# Tuning a nanobody against a DUF2283 protein

The target is a DUF2283 domain-containing protein from Methanosphaera.

Target sequence: MDKYDYDIDVDAFVLRKSEYNYAYSIDITSEIIIDVDDKKNLIGIEFLDASKVLNVNPEVLVRPKKIIAEIKSRNDGINLIMKFEFDNLIREIDTPISTMFNNNEALIVTE

Starting nanobody, numbered sequentially along the chain: QLQLVESGGGLVQAGGSLRLSCTASGRTRYMGWFRQGPGKEREFVALIRLSSGKTYYADSVKGRFTISRDNAKNTLYLQMNSLKSEDTAVYYCAAGDSLYYLLHERQYWGKGTRVTVSS

Backbone model:
């Protein structure tokens, strides 16, 4: 089962696959960092300044109902797509990526 | 694999200042300082994201300690001002590629440098 941990004091969270064979990280934005294994599979995400980027109260990030993160190939590029479900609100991230990935398996965390 | 070498520890009077240094053998995303006082668990002191310069401080040191870096020399500094007896500890340089995991799993550590604050 994929894991989610939020540190309210530094306003950062991580998503991590249950099998976490870390090789290196890639900055997608100044606030979004992805972790990959040695075969360039997505195995984790670190999200900085999370309450500010998502425009939510930090306490909302303590117990999300569902988070889905995946890499999608489109006709004109590759994007990181994230969907956050909280009690009464939804947030989405859709940002282009400048690097290629071998596998498009999603990270999924549910309450 | 990453090696960290601390220096600058010593004996200092309360109210005084001291600057710690840490040189890294390679590149990393985050560096910082932890400390362990007598009979206490290791605790977070300060961290910096090397690319942006963004800093994070424990509440107990905010306003008194300043973390900084010299990227050309792969060197991290901790300027400690207004020192108190409770700042007495072995100070450890730490490094990692994730802010969260560095705070909670302590990926790479130096051997430490002792700071003693006398009254």
């Amino acid at each position: 089962m994929d894991k989610y941990d939020y540190d309210i004091d530094v306003d950062a969270f991580v998503l991590r696959k249950s099998e976490y064979n870390y090789a290196y990280s890639i900055d997608i934005t100044s606030e979004i960092i992805i972790d990959v294994d040695d075969k360039k599979n997505l195995i984790g995400i670190e999200f900085l300044d999370a309450s500010k980027v998502l425009n939510v109260n930090p306490e909302v990030l303590v117990r999300p109902k569902k988070i889905i993160a995946e890499i999608k190939s489109r006709n004109d590029g590759i994007n990181l797509i994230m969907k956050f479900e909280f009690d009464n609100l939804i947030r989405e991230i859709d940002t282009p990526i400048s690097t290629m990935f071998n596998n498009n398996e999603a990270l999924i965390v549910t309450e | 694999q990453l090696q960290l070498v601390e220096s600058g520890g010593g004996l200092v009077q309360a109210g005084g200042s001291l600057r710690l240094s840490c040189t890294a053998s390679g590149r990393t995303r985050y560096m910082g300082w932890f400390r362990q006082g007598p009979g206490k668990e290791r605790e977070f002191v300060a961290l910096i994201r090397l690319s942006s310069g963004k800093t994070y401080y424990a509440d107990s040191v905010k306003g008194r300690f300043t973390i900084s870096r010299d990227n050309a020399k792969n060197t991290l500094y901790l300027q400690m001002n207004s020192l108190k007896s409770e700042d007495t500890a072995v100070y450890y340089c730490a490094a990692g590629d994730s802010l969260y995991y560095l705070l909670h799993e302590r990926q790479y550590w130096g051997k430490g440098t002792r700071v003693t604050v006398s009254s």

All structures and binding effects here are computed estimates, which experiments would have to confirm.

## 1. Y101W

Problem: What happens when Y101W gives the binder a larger aromatic ring?

Solution: Predicted binding is essentially unchanged, so the baseline stays. Tyr101 rests against target Val14, Arg16 and Tyr20 and hydrogen-bonds to Arg16. Tryptophan gives up that bond and Val14 but reaches target Tyr22, apparently an even trade.

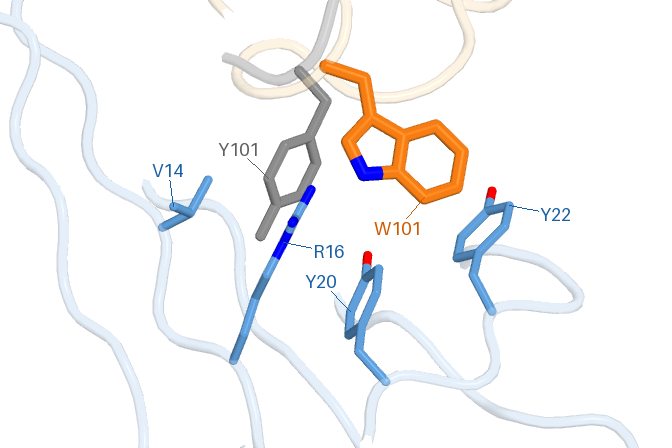
Y101W near Val14, Arg16, Tyr20 and Tyr22, with the old side chain gray, the new one orange and target residues blue. Here and below, any dashes link polar atoms that lie close in one sampled model; the text counts only contacts that most of the models share.

## 2. Y100N

Problem: How does a small amide, Y100N, fare next door?

Solution: It is expected to hurt. Tyr100 lies on target strand residues Asp5, Asp7 and Val14, with its backbone bonded to Glu46. The candidate cannot be placed reliably, so lost ring packing is only a plausible cause.

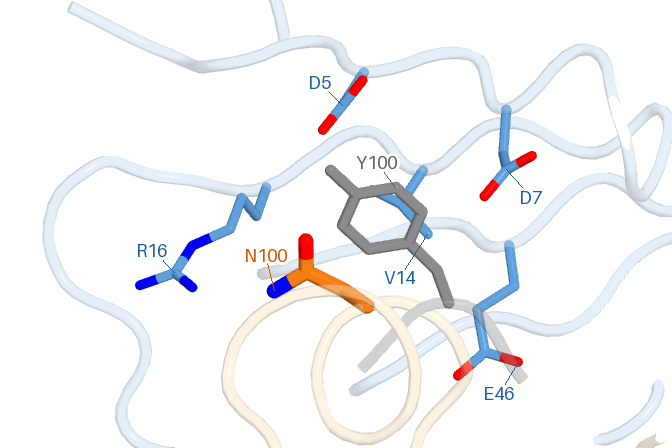
Y100N beside target Asp5, Asp7, Val14 and Glu46.

## 3. Y30F

Problem: Does removing a hydroxyl with Y30F matter?

Solution: Predicted binding is improved, and this candidate becomes the baseline. Tyr30 only grazes target Ile33, Glu46 and Leu48, whereas phenylalanine settles against Ile33. A less polar ring probably suits that hydrophobic side chain.

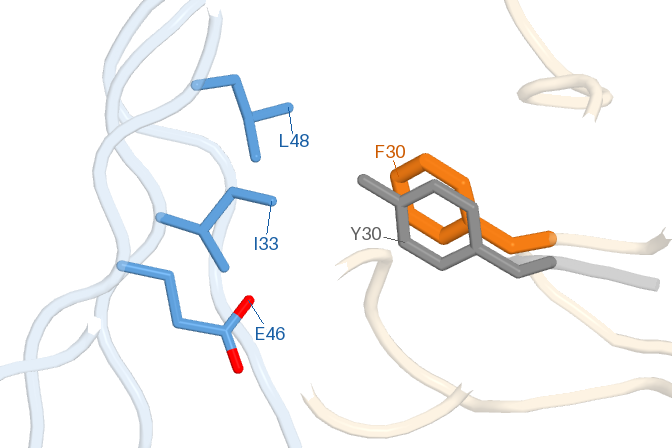
Y30F beside target Ile33, Glu46 and Leu48.

## 4. Y100L

Problem: Can a branched hydrophobic side chain replace a ring, as in Y100L?

Solution: Predicted binding is sharply reduced. In this baseline, Tyr100 hydrogen-bonds to target Asp5 and covers Val14. Leucine loses Asp5 and sits against Ala12, Phe13 and Val14. Binder Tyr101, Leu103 and His104 also lose contacts, suggesting that the surrounding loop is disturbed.

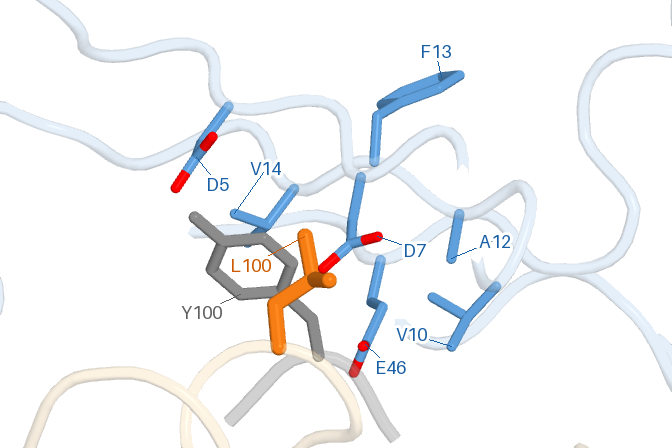
Y100L with target Asp5, Ala12, Phe13 and Val14.

## 5. R106Y

Problem: What comes of trading a charge for a ring with R106Y?

Solution: The mutation is expected to reduce affinity greatly. Arg106 lies against Tyr20 and Tyr22 in a target loop. Another ring might seem at home there, but no dependable binding arrangement emerges, and the contacts do not explain why.

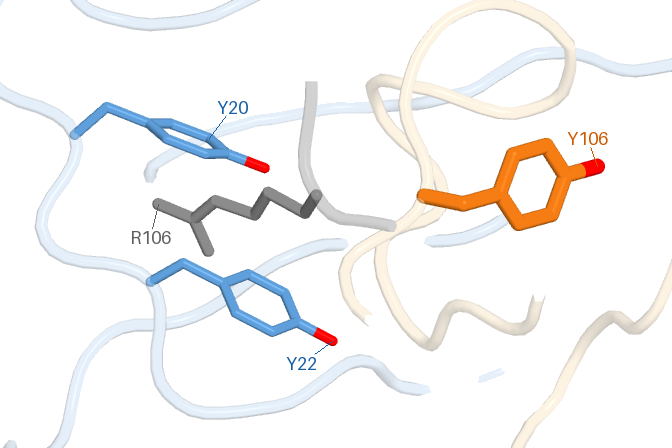
R106Y laid onto the earlier design's pose, near target Tyr20 and Tyr22.

## 6. F30L

Problem: F30L keeps the position hydrophobic but removes its ring; what follows?

Solution: Predicted binding is greatly reduced. Phe30 leans on target Ile33, while the leucine candidate's placement is uncertain. With phenylalanine ahead of both tyrosine and leucine, the site seems to prefer a nonpolar ring.

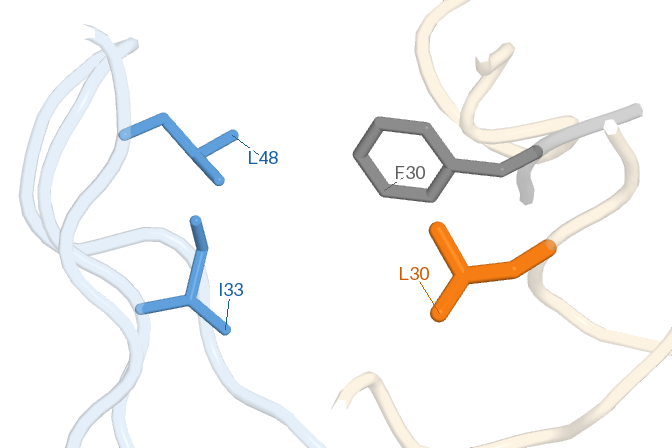
F30L near target Ile33 and Leu48.

## 7. L99H

Problem: How does the binder respond to a polar ring, L99H?

Solution: This is expected to hurt badly. Leu99 touches the hydrophobic target residues Val10 and Leu48. Histidine may be too polar or awkwardly shaped for them, although its own contacts cannot be assigned with confidence.

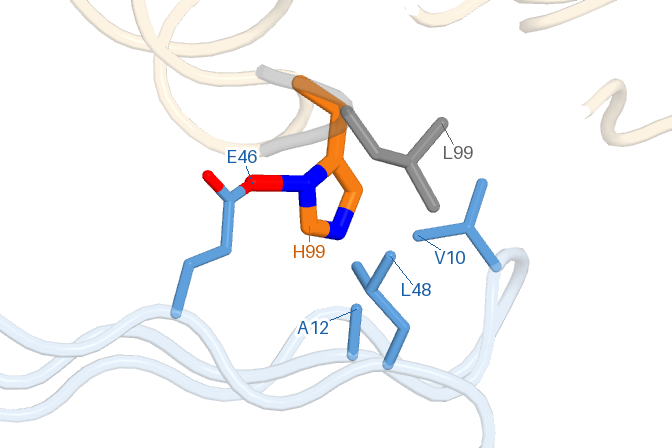
L99H among target Val10, Ala12, Glu46 and Leu48.

## 8. Y100G

Problem: What if Y100G removes a side chain altogether?

Solution: Predicted binding is much reduced, with no trustworthy model of the complex. Glycine cannot reproduce the tyrosine's hydrogen bond to target Asp5 or its packing against Val14, and it may also loosen the binder's loop.

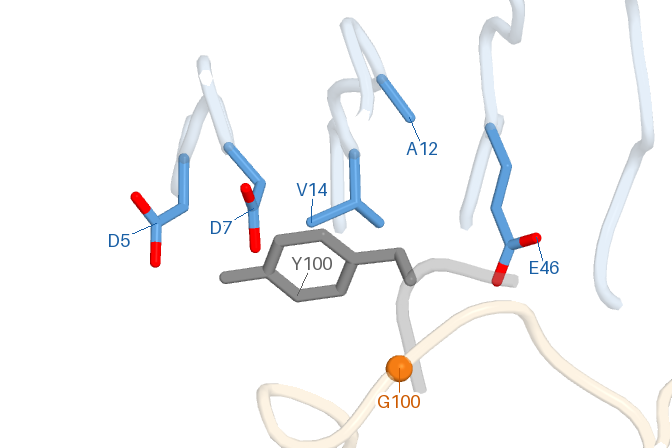
Y100G superimposed on the earlier design's pose, near target Asp5, Asp7 and Val14.

## 9. Y100R

Problem: What does a positive charge, Y100R, do here?

Solution: It is expected to reduce affinity severely. Arginine could in principle pair with target Asp5, the tyrosine's hydrogen-bond partner, but the candidate finds no convincing fit. Charge apparently cannot replace the ring's packing against Asp5 and Val14.

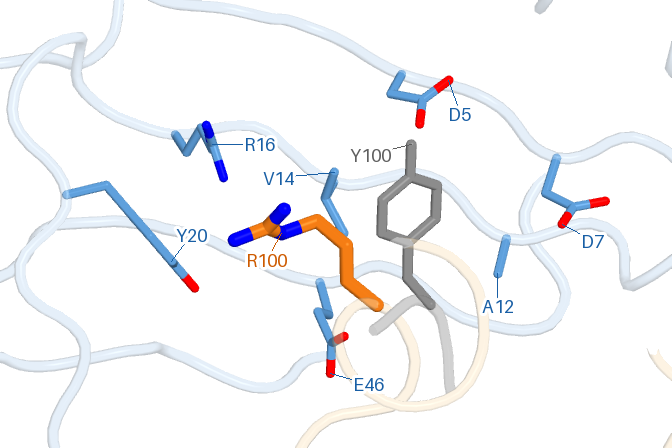
Y100R near target Asp5, Asp7, Val14 and Arg16.

## 10. S98T

Problem: Does the extra methyl group of S98T make a difference?

Solution: It is expected to enhance affinity and joins the baseline. Ser98 hydrogen-bonds to target Glu46. Threonine instead bonds to target Tyr20 and nestles against Tyr20 and Tyr22, whose rings probably suit its added nonpolar surface.

The wider interface shifts too. Binder Arg29 moves its salt bridge from target Asp27 to Glu46 and gains a hydrogen bond to Ser25, and binder Phe44 meets target Asp9. Binder Phe30 loses target Ile33, and binder His104 loses its bond to target Asp7.

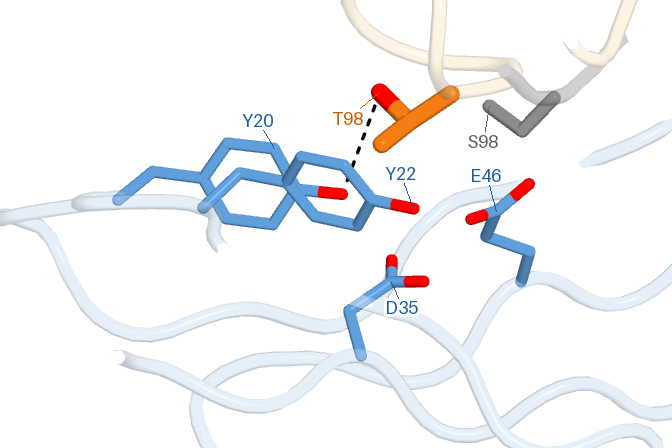
S98T with target Tyr20, Tyr22, Asp35 and Glu46.

## 11. Y100L

Problem: How does Y100L fare on the present baseline?

Solution: Predicted binding is improved, and the mutation is kept. With Thr98 present, Tyr100 contacts target Arg16 and Tyr20 as well as Asp5 and Val14. Leucine retains the packing against Val14, Arg16 and Tyr20, shedding Asp5 and a hydrogen bond to Arg16. Binder Arg29 also gains target Ile33, and binder Thr98 gains target Glu46.

Only S98T separates this candidate from candidate 4. It probably repositions the loop so that leucine fits, which shows how a mutation's effect can depend on its neighbors.

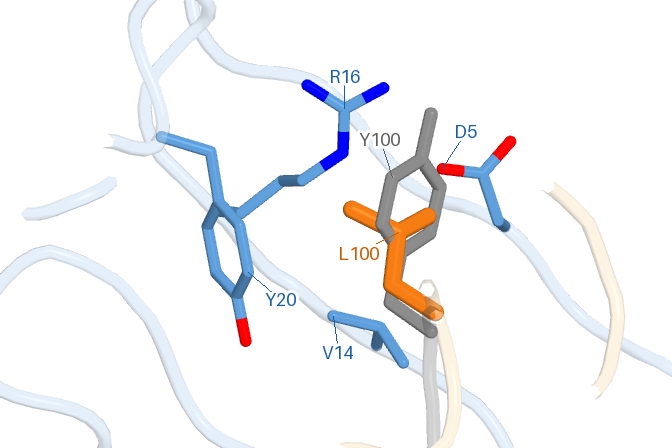
Y100L beside target Asp5, Val14, Arg16 and Tyr20.

## 12. L47T and Y56W

Problem: What results from pairing L47T with Y56W?

Solution: Together they are expected to hurt considerably. Leu47 touches target Val10, while threonine has no lasting contact. Either ring at position 56 rests on target Leu48. Binder Arg29 and Phe44 lose packing as well. Lost hydrophobic contact may contribute, but neither mutation is tested alone.

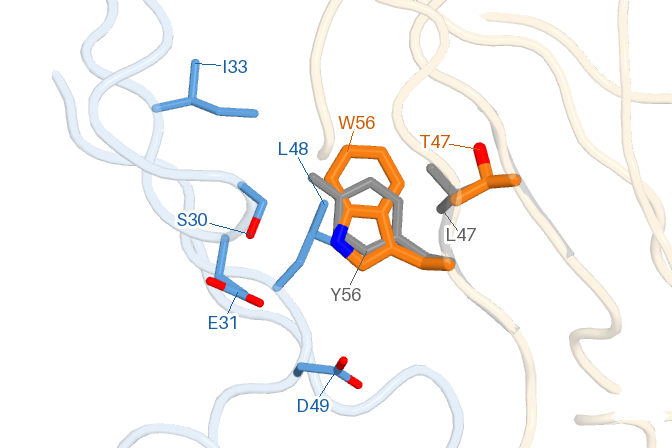
Y56W and L47T, with the old binder laid onto the new pose, near target Ile33, Leu48 and Asp49.

## 13. R49K and S52D

Problem: What results from pairing R49K with S52D?

Solution: The pair is expected to help, and both enter the baseline. Like arginine, Lys49 forms a salt bridge with target Asp27, bonds to the Ser30 backbone and touches Leu48, though it loses Ile33. Ser52 has no stable partner, and Asp52 merely brushes target Ser30. These contacts neither explain the gain nor credit either mutation.

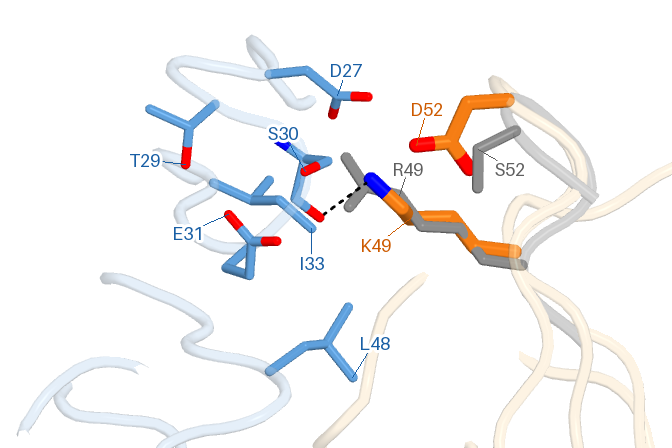
R49K and S52D near target Asp27, Ser30, Ile33 and Leu48.

## 14. Y101S

Problem: What happens if Y101S keeps a hydroxyl but drops the ring?

Solution: Predicted binding is reduced. Tyr101 now lies against target Tyr20 and Tyr22 and bonds to the Tyr20 backbone, while serine makes no persistent contact. Since tryptophan is tolerated in candidate 1, aromatic bulk probably matters more than the hydroxyl.

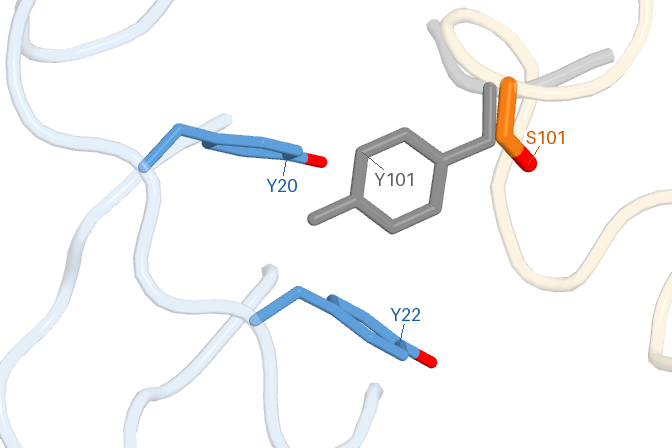
Y101S beside target Tyr20 and Tyr22.

## 15. L100D

Problem: How does a negative charge, L100D, affect the binder?

Solution: It is expected to reduce affinity. Aspartate keeps target Val14 and forms a salt bridge with Arg16, but loses leucine's packing against Tyr20 and approaches the negative Asp5. Repulsion and the cost of burying a charge may outweigh the new bridge.

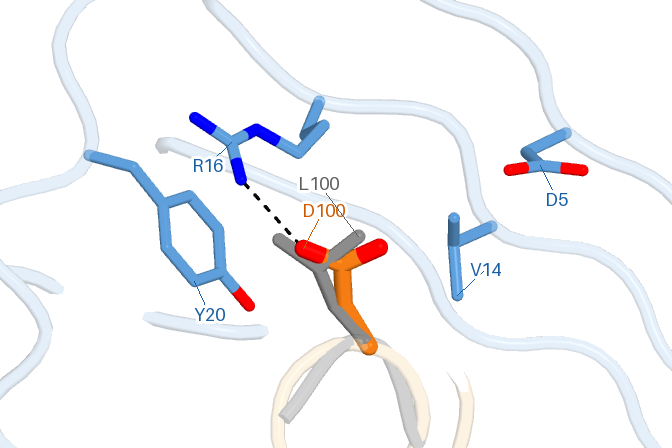
L100D among target Asp5, Val14, Arg16 and Tyr20.

## 16. R29Y

Problem: What does R29Y do by exchanging a charge for a polar ring?

Solution: Predicted binding is about the same, so the baseline keeps Arg29. Arginine forms salt bridges with target Asp27 and Glu46. Tyrosine loses these but still lies against Ser25 and Ile33 and hydrogen-bonds to Asp27. Binder Phe30 and Lys49 also gain target Ile33, which may help compensate.

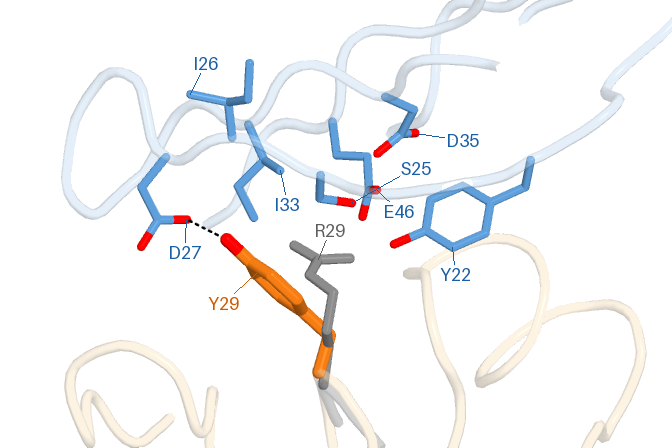
R29Y with target Ser25, Asp27, Ile33 and Glu46.

## 17. K54H and L99Y

Problem: What is the joint effect of K54H and L99Y?

Solution: Predicted binding is strongly reduced. His54 preserves the lysine's hydrogen bond to target Ser30 but loses its salt bridge with Glu31. Tyr99 leaves the leucine's site on target Glu46 and Leu48 for Asp7, Val10 and Ala12. Either change could be responsible.

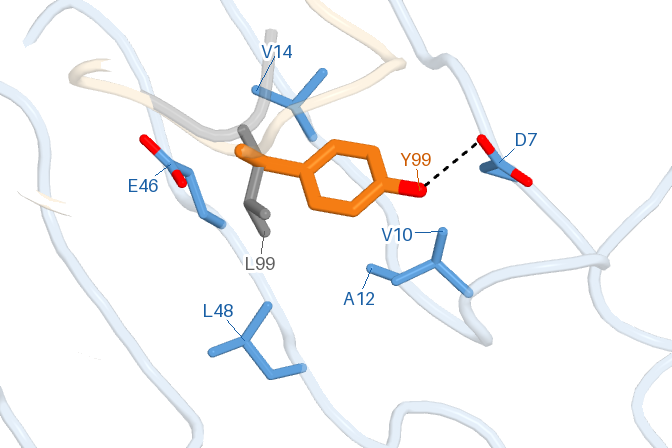
L99Y near target Asp7, Val10, Ala12, Glu46 and Leu48.

## 18. L99Y

Problem: What does L99Y do alone?

Solution: It is expected to hurt greatly, even without K54H. The backbone bond to target Glu46 survives, but the side chain again abandons Leu48 for Asp7, Val10 and Ala12. Binder Arg29 loses target Ile33 and Glu46, and binder Leu47 loses target Val10. Taken with L99H, this suggests that polar rings fit the site poorly.

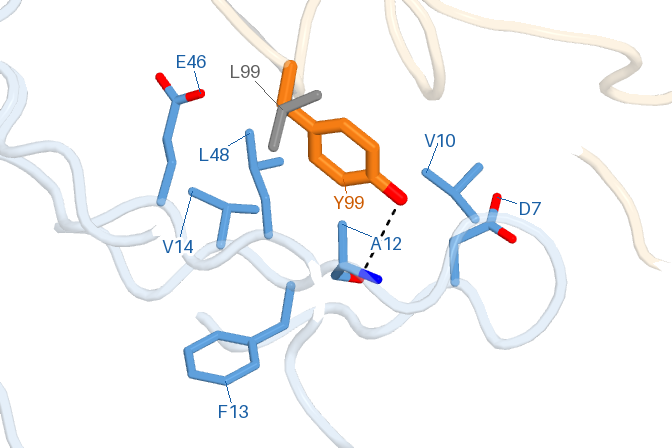
L99Y among target Asp7, Val10, Ala12, Phe13 and Leu48.

## The resulting design

Candidate 13 is the best overall, carrying Y30F, R49K, S52D, S98T and Y100L. Its predicted binding is greatly improved over the start, and its interface is modelled with confidence.

Final sequence: QLQLVESGGGLVQAGGSLRLSCTASGRTRFMGWFRQGPGKEREFVALIKLSDGKTYYADSVKGRFTISRDNAKNTLYLQMNSLKSEDTAVYYCAAGDTLLYLLHERQYWGKGTRVTVSS

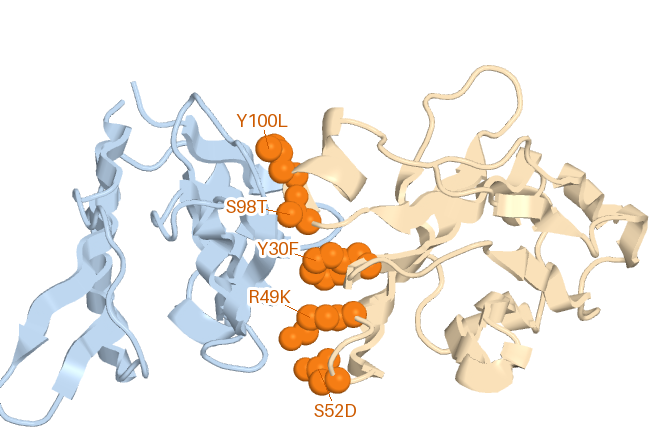
The final complex, with the target pale blue, the binder pale orange and side chains that differ from the start as orange spheres.

## What this target wants

The predictions favor a closely fitted binder loop at positions 98 to 101. Threonine at 98 and an aromatic ring at 101 engage target Tyr20 and Tyr22. Leucine at 99 covers target Leu48 while its backbone bonds to Glu46. Leucine at 100 suits target Val14, Arg16 and Tyr20, but is favored over tyrosine only once Thr98 is present.

Around that loop, they favor phenylalanine at 30, and the best design retains Phe44 and Leu47 against target Val10. Its positive residues at 29, 49 and 54 meet the target's acidic Asp27, Glu31 and Glu46, although tyrosine serves about equally at 29.

The predictions argue against polar rings at 99, glycine, asparagine or a charge at 100, leucine at 30, serine at 101, tyrosine at 106, and L47T combined with Y56W. Each preference belongs to the baseline on which it is tested, so a rejected mutation can merit another look after a neighbor changes.